User: The target is the archaeal large ribosomal subunit protein eL18: MVAVLVTRRSRQEARKMRQRRPTNPELLEAIGYLMKAGRQYQTPLWITIASFLGKSHRTRIVLNLGQVSRHVKEGEVVAVPGKVLGSGLPKEKLTIAAFKFSPRALVKVEKAGGRCIPFSRLVEENPRGTNVRLLR

The starting nanobody is: DVQLVESGGGLVQAGGSLRLSCAASGFTVGDYIMFWGRQAPGKGREWVSGIGFDGSITAYASSVKGRFTISRDNAKNTLYLQMNNLKPEDTALYYCARGDLDDGNVNLYWGQGTQVTVSS

Co-folded model of the target and the binder:
């Protein structure tokens, strides 16, 4: 199923003259992974994240660290179905999963003792999503 | 008022097909991720299939993959489940559900259900 999204001869191939950013192939891969995880673990959260990522680029989620920090509860892992930017201060020891992180966000979170992780690591550590807060 | 009303259930022989419908009112179905679940007698409710906002993203439990097809018709505010090659173990009360994002968690708002009974 995932291979159809990335490597097949399709209408998508007719449109892929010069892919601007490697994020488009990476985005399709992340979506496919999450759909598989949702099926495998029967966890609606993974399908929900995949669906937000699958929206048009105009409606994609972009949050700053300040926004994330205000809404996270202690001990939770935060999932952002989009990009995390470096504005504001992260809470200490915050674990954030997102599709993309700005370099500034990466540095600030690491300095605060936290982690920036991909969705694959999020699912591996929390397959049923019980300690994951989705922010948008 | 938010309502989800399922229909299309019934008695069918093994190997047969049914098409379930879920008529939504009180909200725009296109704004939500939608699901089908089922509850067999004496068992808990389990997730069967899910569909994303525009229908381009679908997922299925392994027990129904290849046999069931989820779809939506946003113009009719309706969700569908096409069930092919039905088996006795598919006997259950089938519910549609709206996926609500509530304080960072995904919760399911369930309909009333429609009975599907598959005989040998």
């Amino acid at each position: 199923m995932v291979a159809v999204l990335v490597t097949r001869r399709s209408r998508q191939e007719a449109r892929k003259m010069r892919q601007r950013r490697p994020t488009n192939p990476e985005l399709l891969e992340a979506i496919g992974y999450l759909m598989k995880a949702g099926r495998q673990y029967q966890t609606p959260l993974w399908i929900t994240i995949a669906s937000f990522l699958g929206k048009s680029h105009r409606t994609r989620i972009v949050l700053n660290l300040g926004q994330v920090s205000r809404h996270v509860k202690e001990g939770e892992v935060v999932a952002v179905p989009g990009k995390v930017l470096g504005s504001g201060l992260p809470k200490e020891k915050l674990t954030i999963a997102a599709f993309k992180f700005s370099p500034r966000a990466l540095v600030k979170v690491e300095k605060a003792g936290g982690r920036c992780i991909p969705f694959s690591r999020l699912v591996e550590e929390n397959p049923r999503g019980t300690n994951v807060r989705l922010l948008r | 008022d938010v309502q989800l009303v399922e229909s299309g259930g019934g008695l069918v022989q093994a190997g047969g097909s049914l098409r379930l419908s879920c008529a939504a009112s009180g909200f725009t179905v296109g704004d939500y991720i939608m699901f089908w679940g089922r509850q067999a007698p004496g068992k808990g409710r389990e997730w069967v299939s899910g569909i994303g906002f525009d229908g381009s993203i679908t997922a299925y439990a392994s027990s129904v993959k290849g046999r069931f097809t989820i779809s939506r018709d946003n113009a009719k505010n309706t969700l569908y489940l096409q069930m092919n090659n039905l088996k006795p173990e598919d006997t259950a009360l089938y519910y549609c559900a709206r996926g609500d994002l509530d304080d960072g968690n995904v919760n399911l708002y369930w309909g009333q259900g429609t009975q599907v009974t598959v005989s040998s």

Where do they meet?

Model: Every structure and binding outcome here is computed, not measured. With each chain numbered sequentially, the nanobody's CDR1, CDR2 and framework Trp47 cover a largely helical target surface from Met35 to Lys55. CDR3 touches that surface and reaches the target strand containing Arg133 and Leu134.

User: How does the mutant with isoleucine in place of Leu101 compare with the start?

Model: It is predicted to bind more tightly and becomes the current lead. This CDR3 residue keeps its contacts with target Leu134 and Arg136 and adds Phe52, although binder Trp47 loses target Ile47. Branching nearer the backbone may suit this hydrophobic patch.

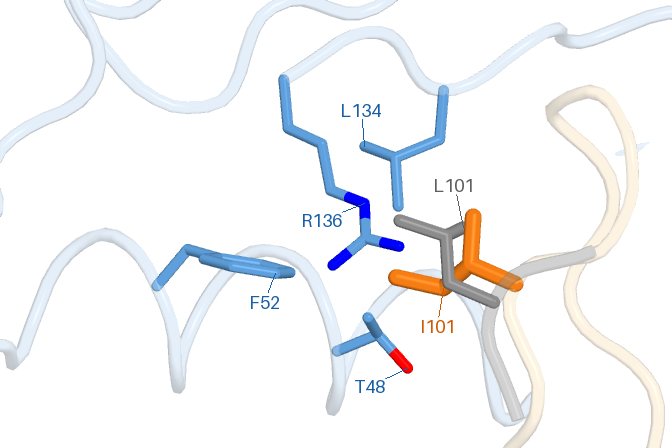
Leu101 (gray) and its isoleucine replacement (orange), with target Thr48, Phe52, Leu134 and Arg136 (blue). Each close-up shows one of several predicted models, with close polar atoms joined by dashes; only those that persist from model to model count as bonds in the text.

User: Does methionine in place of Phe53 improve binding, or is it a liability?

Model: It is a predicted liability. In CDR2, phenylalanine lies against target Ser51, Phe52 and Lys55. Methionine keeps the latter two and makes a backbone hydrogen bond to Ser51, but a flexible chain probably covers this surface less well than a flat ring.

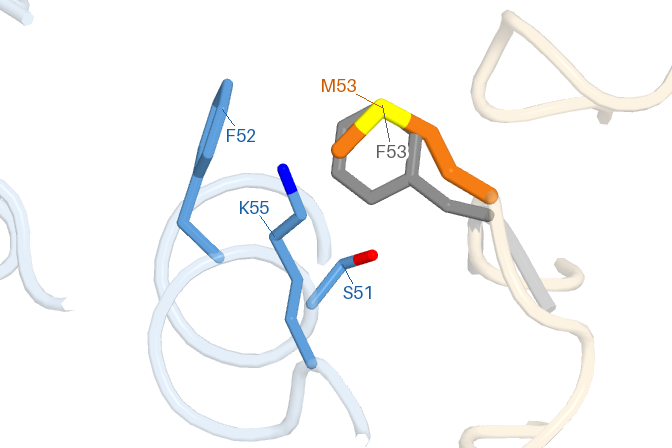
Methionine in place of Phe53, with target Ser51, Phe52 and Lys55.

User: With tyrosine in place of Ile33, does the binder attach better?

Model: No, it is predicted to attach far less well. Isoleucine in CDR1 rests on target Thr48 and Ser51. The mutant cannot be placed reliably, so crowding by the large ring is only an inference.

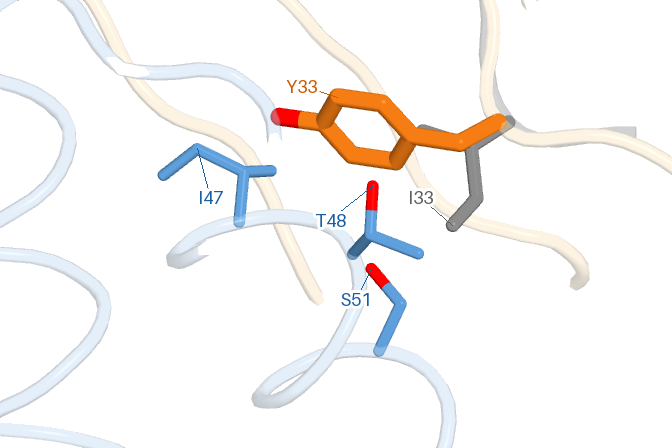
Tyrosine in place of Ile33, overlaid on the earlier pose, with target Ile47, Thr48 and Ser51.

User: True or false: alanine in place of Val106 costs binding.

Model: True, and the predicted loss is large. This CDR3 valine sits against target Leu45 and Thr48, while the mutant has no dependable binding arrangement. Alanine is probably too small to fill the space.

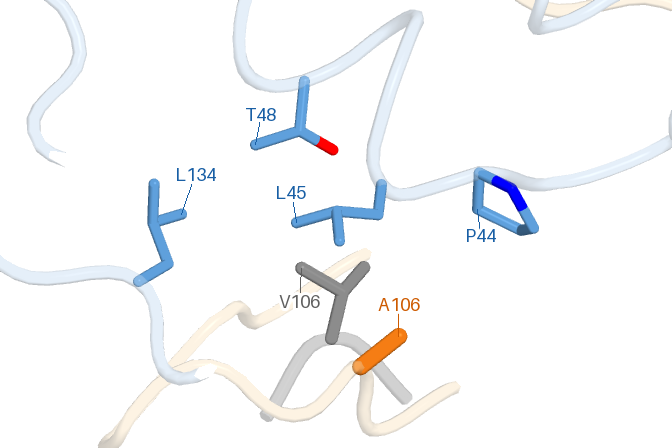
Alanine in place of Val106, overlaid on the earlier pose, with target Pro44, Leu45 and Thr48.

User: How does leucine in place of Ile33 compare with the current lead?

Model: Predicted binding is far weaker. Isoleucine's fit against target Thr48 and Ser51 gives way to an uncertain placement. Since the two side chains are the same size, shape seems to matter here.

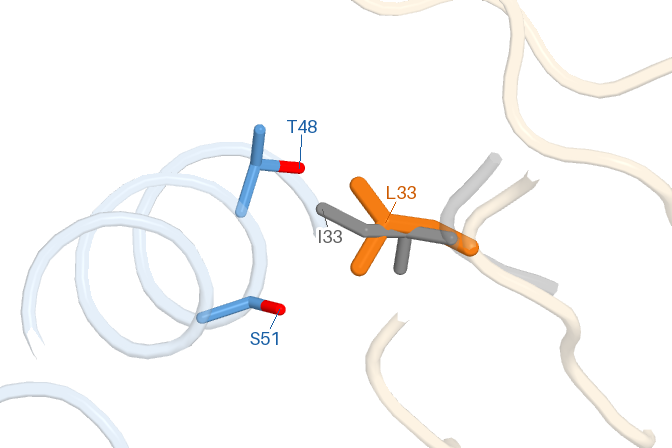
Leucine in place of Ile33, with target Thr48 and Ser51.

User: Is aspartate in place of Gly104 an improvement or a liability?

Model: It is a severe liability in the prediction. The CDR3 glycine forms a backbone-to-backbone hydrogen bond with target Leu134, and the mutant finds no convincing position. That close approach may leave no room for a side chain.

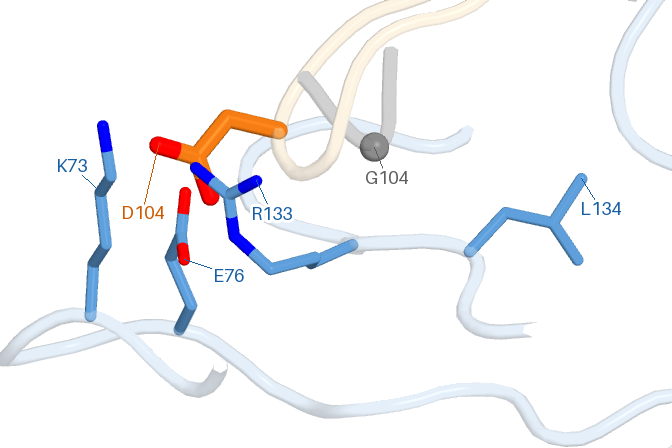
Aspartate in place of Gly104, overlaid on the earlier pose, with target Arg133 and Leu134.

User: Does the binder attach better with arginine in place of Asp103?

Model: No, it is expected to attach less well. This CDR3 position keeps its backbone hydrogen bond to target Arg133 but loses salt bridges to Lys73 and Arg133. A positive charge is probably unwelcome beside those basic residues.

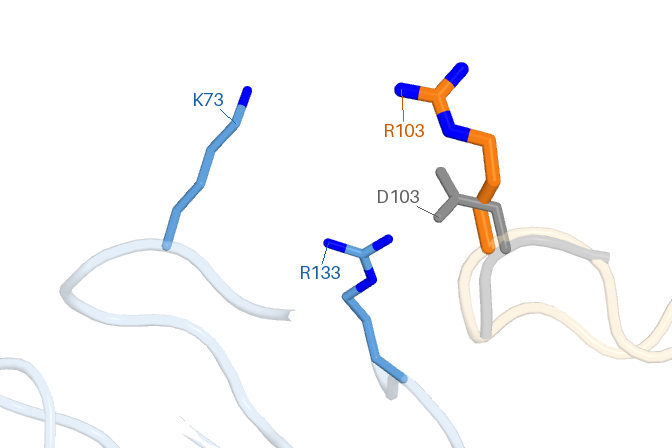
Arginine in place of Asp103, with target Lys73 and Arg133.

User: True or false: tyrosine in place of Asn105 costs binding.

Model: False; it gains predicted binding and joins Ile101 in the current lead. The CDR3 asparagine only grazes target Val132, whereas tyrosine lies along Asn131, Val132 and Arg133 and hydrogen-bonds to Arg133. Its longer reach may explain the gain. Elsewhere, binder Trp47 replaces Ala59 against target Ile47, and binder Lys65 no longer sits near the like-charged target Arg39.

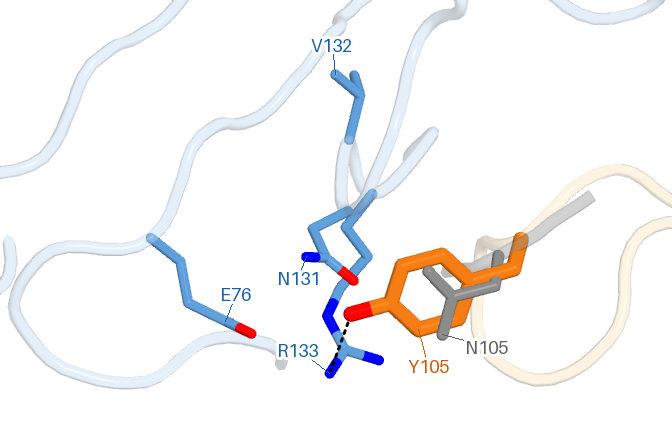
Tyrosine in place of Asn105, with target Glu76, Asn131, Val132 and Arg133.

User: How does the mutant with valine in place of Ile33 bind?

Model: It is predicted to bind more tightly than the current lead, and the mutation is carried forward. Valine keeps target Thr48 and gives up Ser51, so contacts alone do not explain the gain. Taken with tyrosine and leucine, it suggests a preference for a compact side chain branched at the beta carbon.

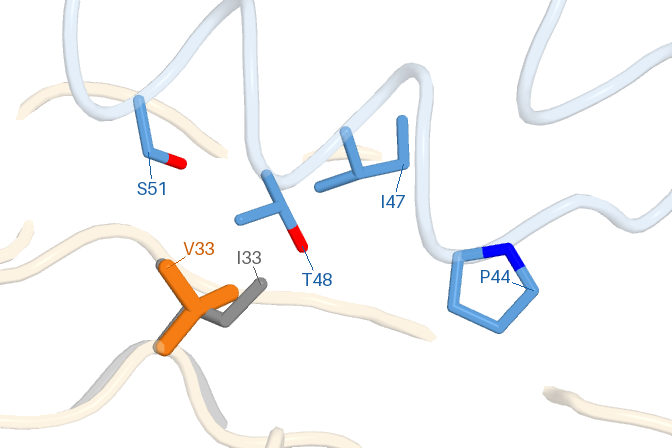
Valine in place of Ile33, with target Pro44, Ile47, Thr48 and Ser51.

User: Does threonine in place of Val106 help, or is it a liability?

Model: It is a major predicted liability. Valine now nestles against target Pro44, Leu45 and Thr48, whereas threonine merely brushes Gly129. Binder Tyr105 also loses target Asn131 and Val132. Threonine has nearly valine's shape, which points to its polar hydroxyl as the problem.

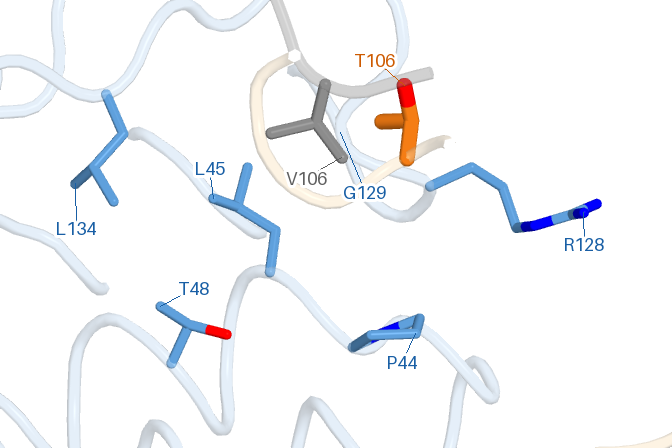
Threonine in place of Val106, with target Pro44, Leu45, Thr48 and Gly129.

User: With isoleucine in place of Phe35, is attachment better?

Model: No, modelled attachment is weaker. The CDR1 ring touches target Pro44 and Ile47, while isoleucine makes no lasting contact, probably because it is shorter. Binder Val33 picks up target Ile47 and binder Trp47 picks up target Thr43, apparently without compensating.

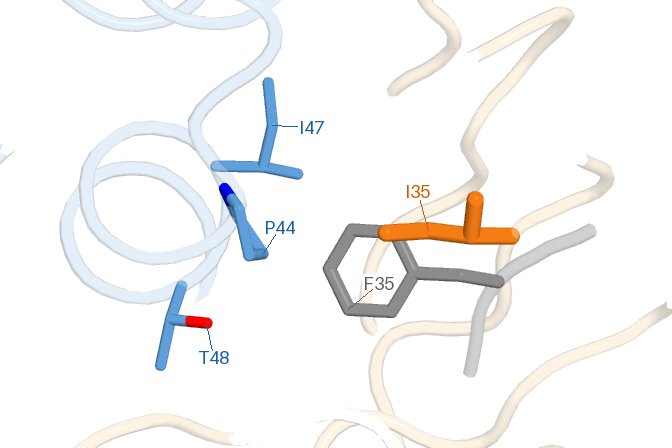
Isoleucine in place of Phe35, with target Pro44, Ile47 and Thr48.

User: True or false: glutamate in place of Asp103 costs binding.

Model: False; predicted binding is about the same, and the current lead keeps aspartate. The backbone hydrogen bond to target Arg133 survives, but the salt bridge goes, as does a hydrogen bond from binder Tyr105 to target Glu76. Avoiding positive charge here may matter more than making that bridge.

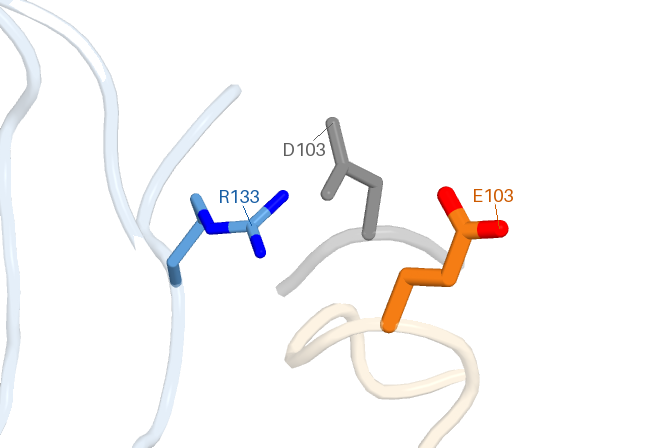
Glutamate in place of Asp103, with target Arg133.

User: How does asparagine in place of Val106 compare with the current lead?

Model: It is computed to bind far more weakly. Asparagine touches target Leu45 and hydrogen-bonds to its backbone, but loses Pro44 and Thr48. The binder also loses Asp103's salt bridge, Gly104's backbone bond and Trp47's contact with target Gly38. Again, a polar group seems unable to replace valine's hydrophobic packing.

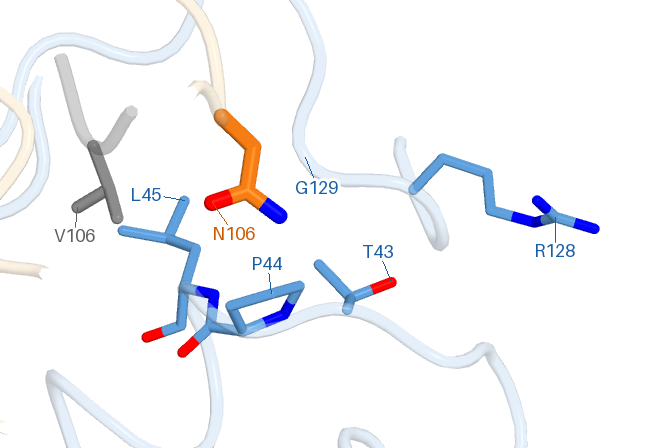
Asparagine in place of Val106, the earlier binder overlaid on the new pose, with target Thr43, Pro44 and Leu45.

User: Does isoleucine in place of Gly104 improve binding or harm it?

Model: It greatly harms predicted binding. Where glycine bonds to the backbone of target Leu134, the mutant yields no trustworthy complex. Charged and hydrophobic replacements fare alike, suggesting a need for glycine's small size or backbone freedom.

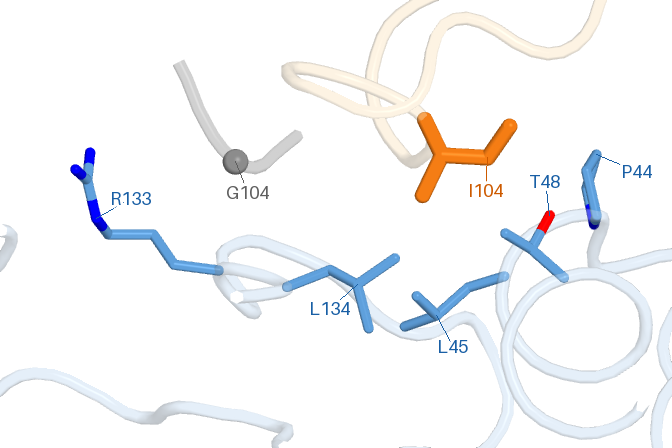
Isoleucine in place of Gly104, overlaid on the earlier pose, with target Leu45, Thr48, Arg133 and Leu134.

User: Does the binder attach better with glutamine in place of Tyr105?

Model: No, it is predicted to attach about as before, so tyrosine stays. Glutamine trades the hydrogen bond to target Glu76 and the packing along Asn131 to Arg133 for a hydrogen bond to the backbone of Val132. Reaching further than asparagine may count for more than having a ring.

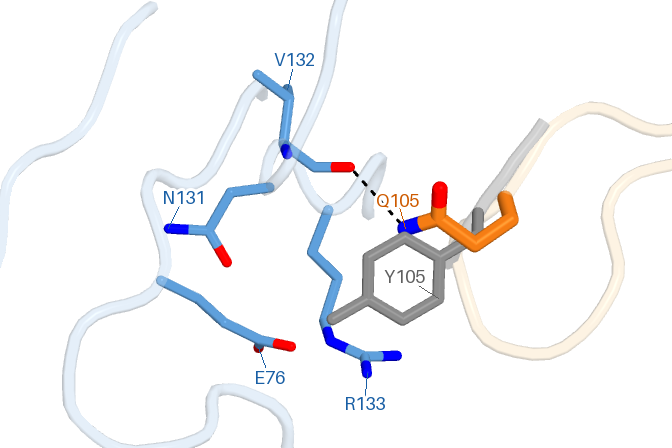
Glutamine in place of Tyr105, with target Glu76, Asn131, Val132 and Arg133.

User: Which design is best overall?

Model: The one combining Val33, Ile101 and Tyr105 is predicted to bind far better than the start, with a confidently modelled interface. Its sequence is: DVQLVESGGGLVQAGGSLRLSCAASGFTVGDYVMFWGRQAPGKGREWVSGIGFDGSITAYASSVKGRFTISRDNAKNTLYLQMNNLKPEDTALYYCARGDIDDGYVNLYWGQGTQVTVSS

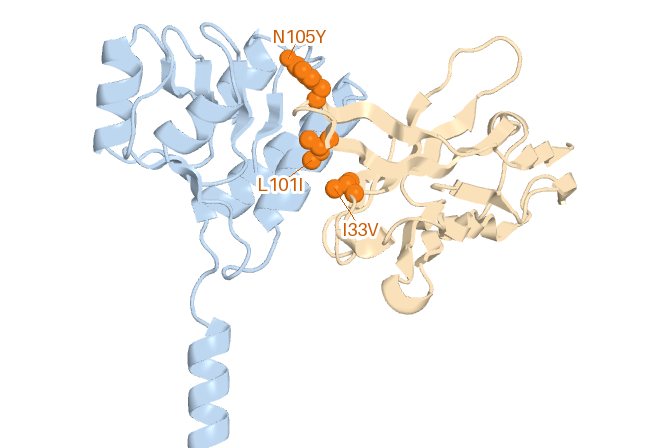
The final complex, with the target pale blue, the binder pale orange and side chains that differ from the start as orange spheres.

User: What does this target want from a binder?

Model: Against the helices, the predictions favor closely fitted hydrophobic side chains: binder Val33 on target Thr48, binder Val106 on target Pro44, Leu45 and Thr48, and aromatic rings at binder positions 35 and 53. The binder's Trp47 and Ile57 also pack there, though no mutant tests them.

Along the strand, they favor binder Ile101 between target Phe52 and Leu134, glycine at binder position 104 for backbone pairing, an acidic residue at 103, and tyrosine or glutamine at 105.

They most strongly disfavor leucine or tyrosine at binder position 33, a side chain at 104, and a smaller or polar residue at 106. Arginine at 103, isoleucine at 35 and methionine at 53 carry lesser but clear predicted costs.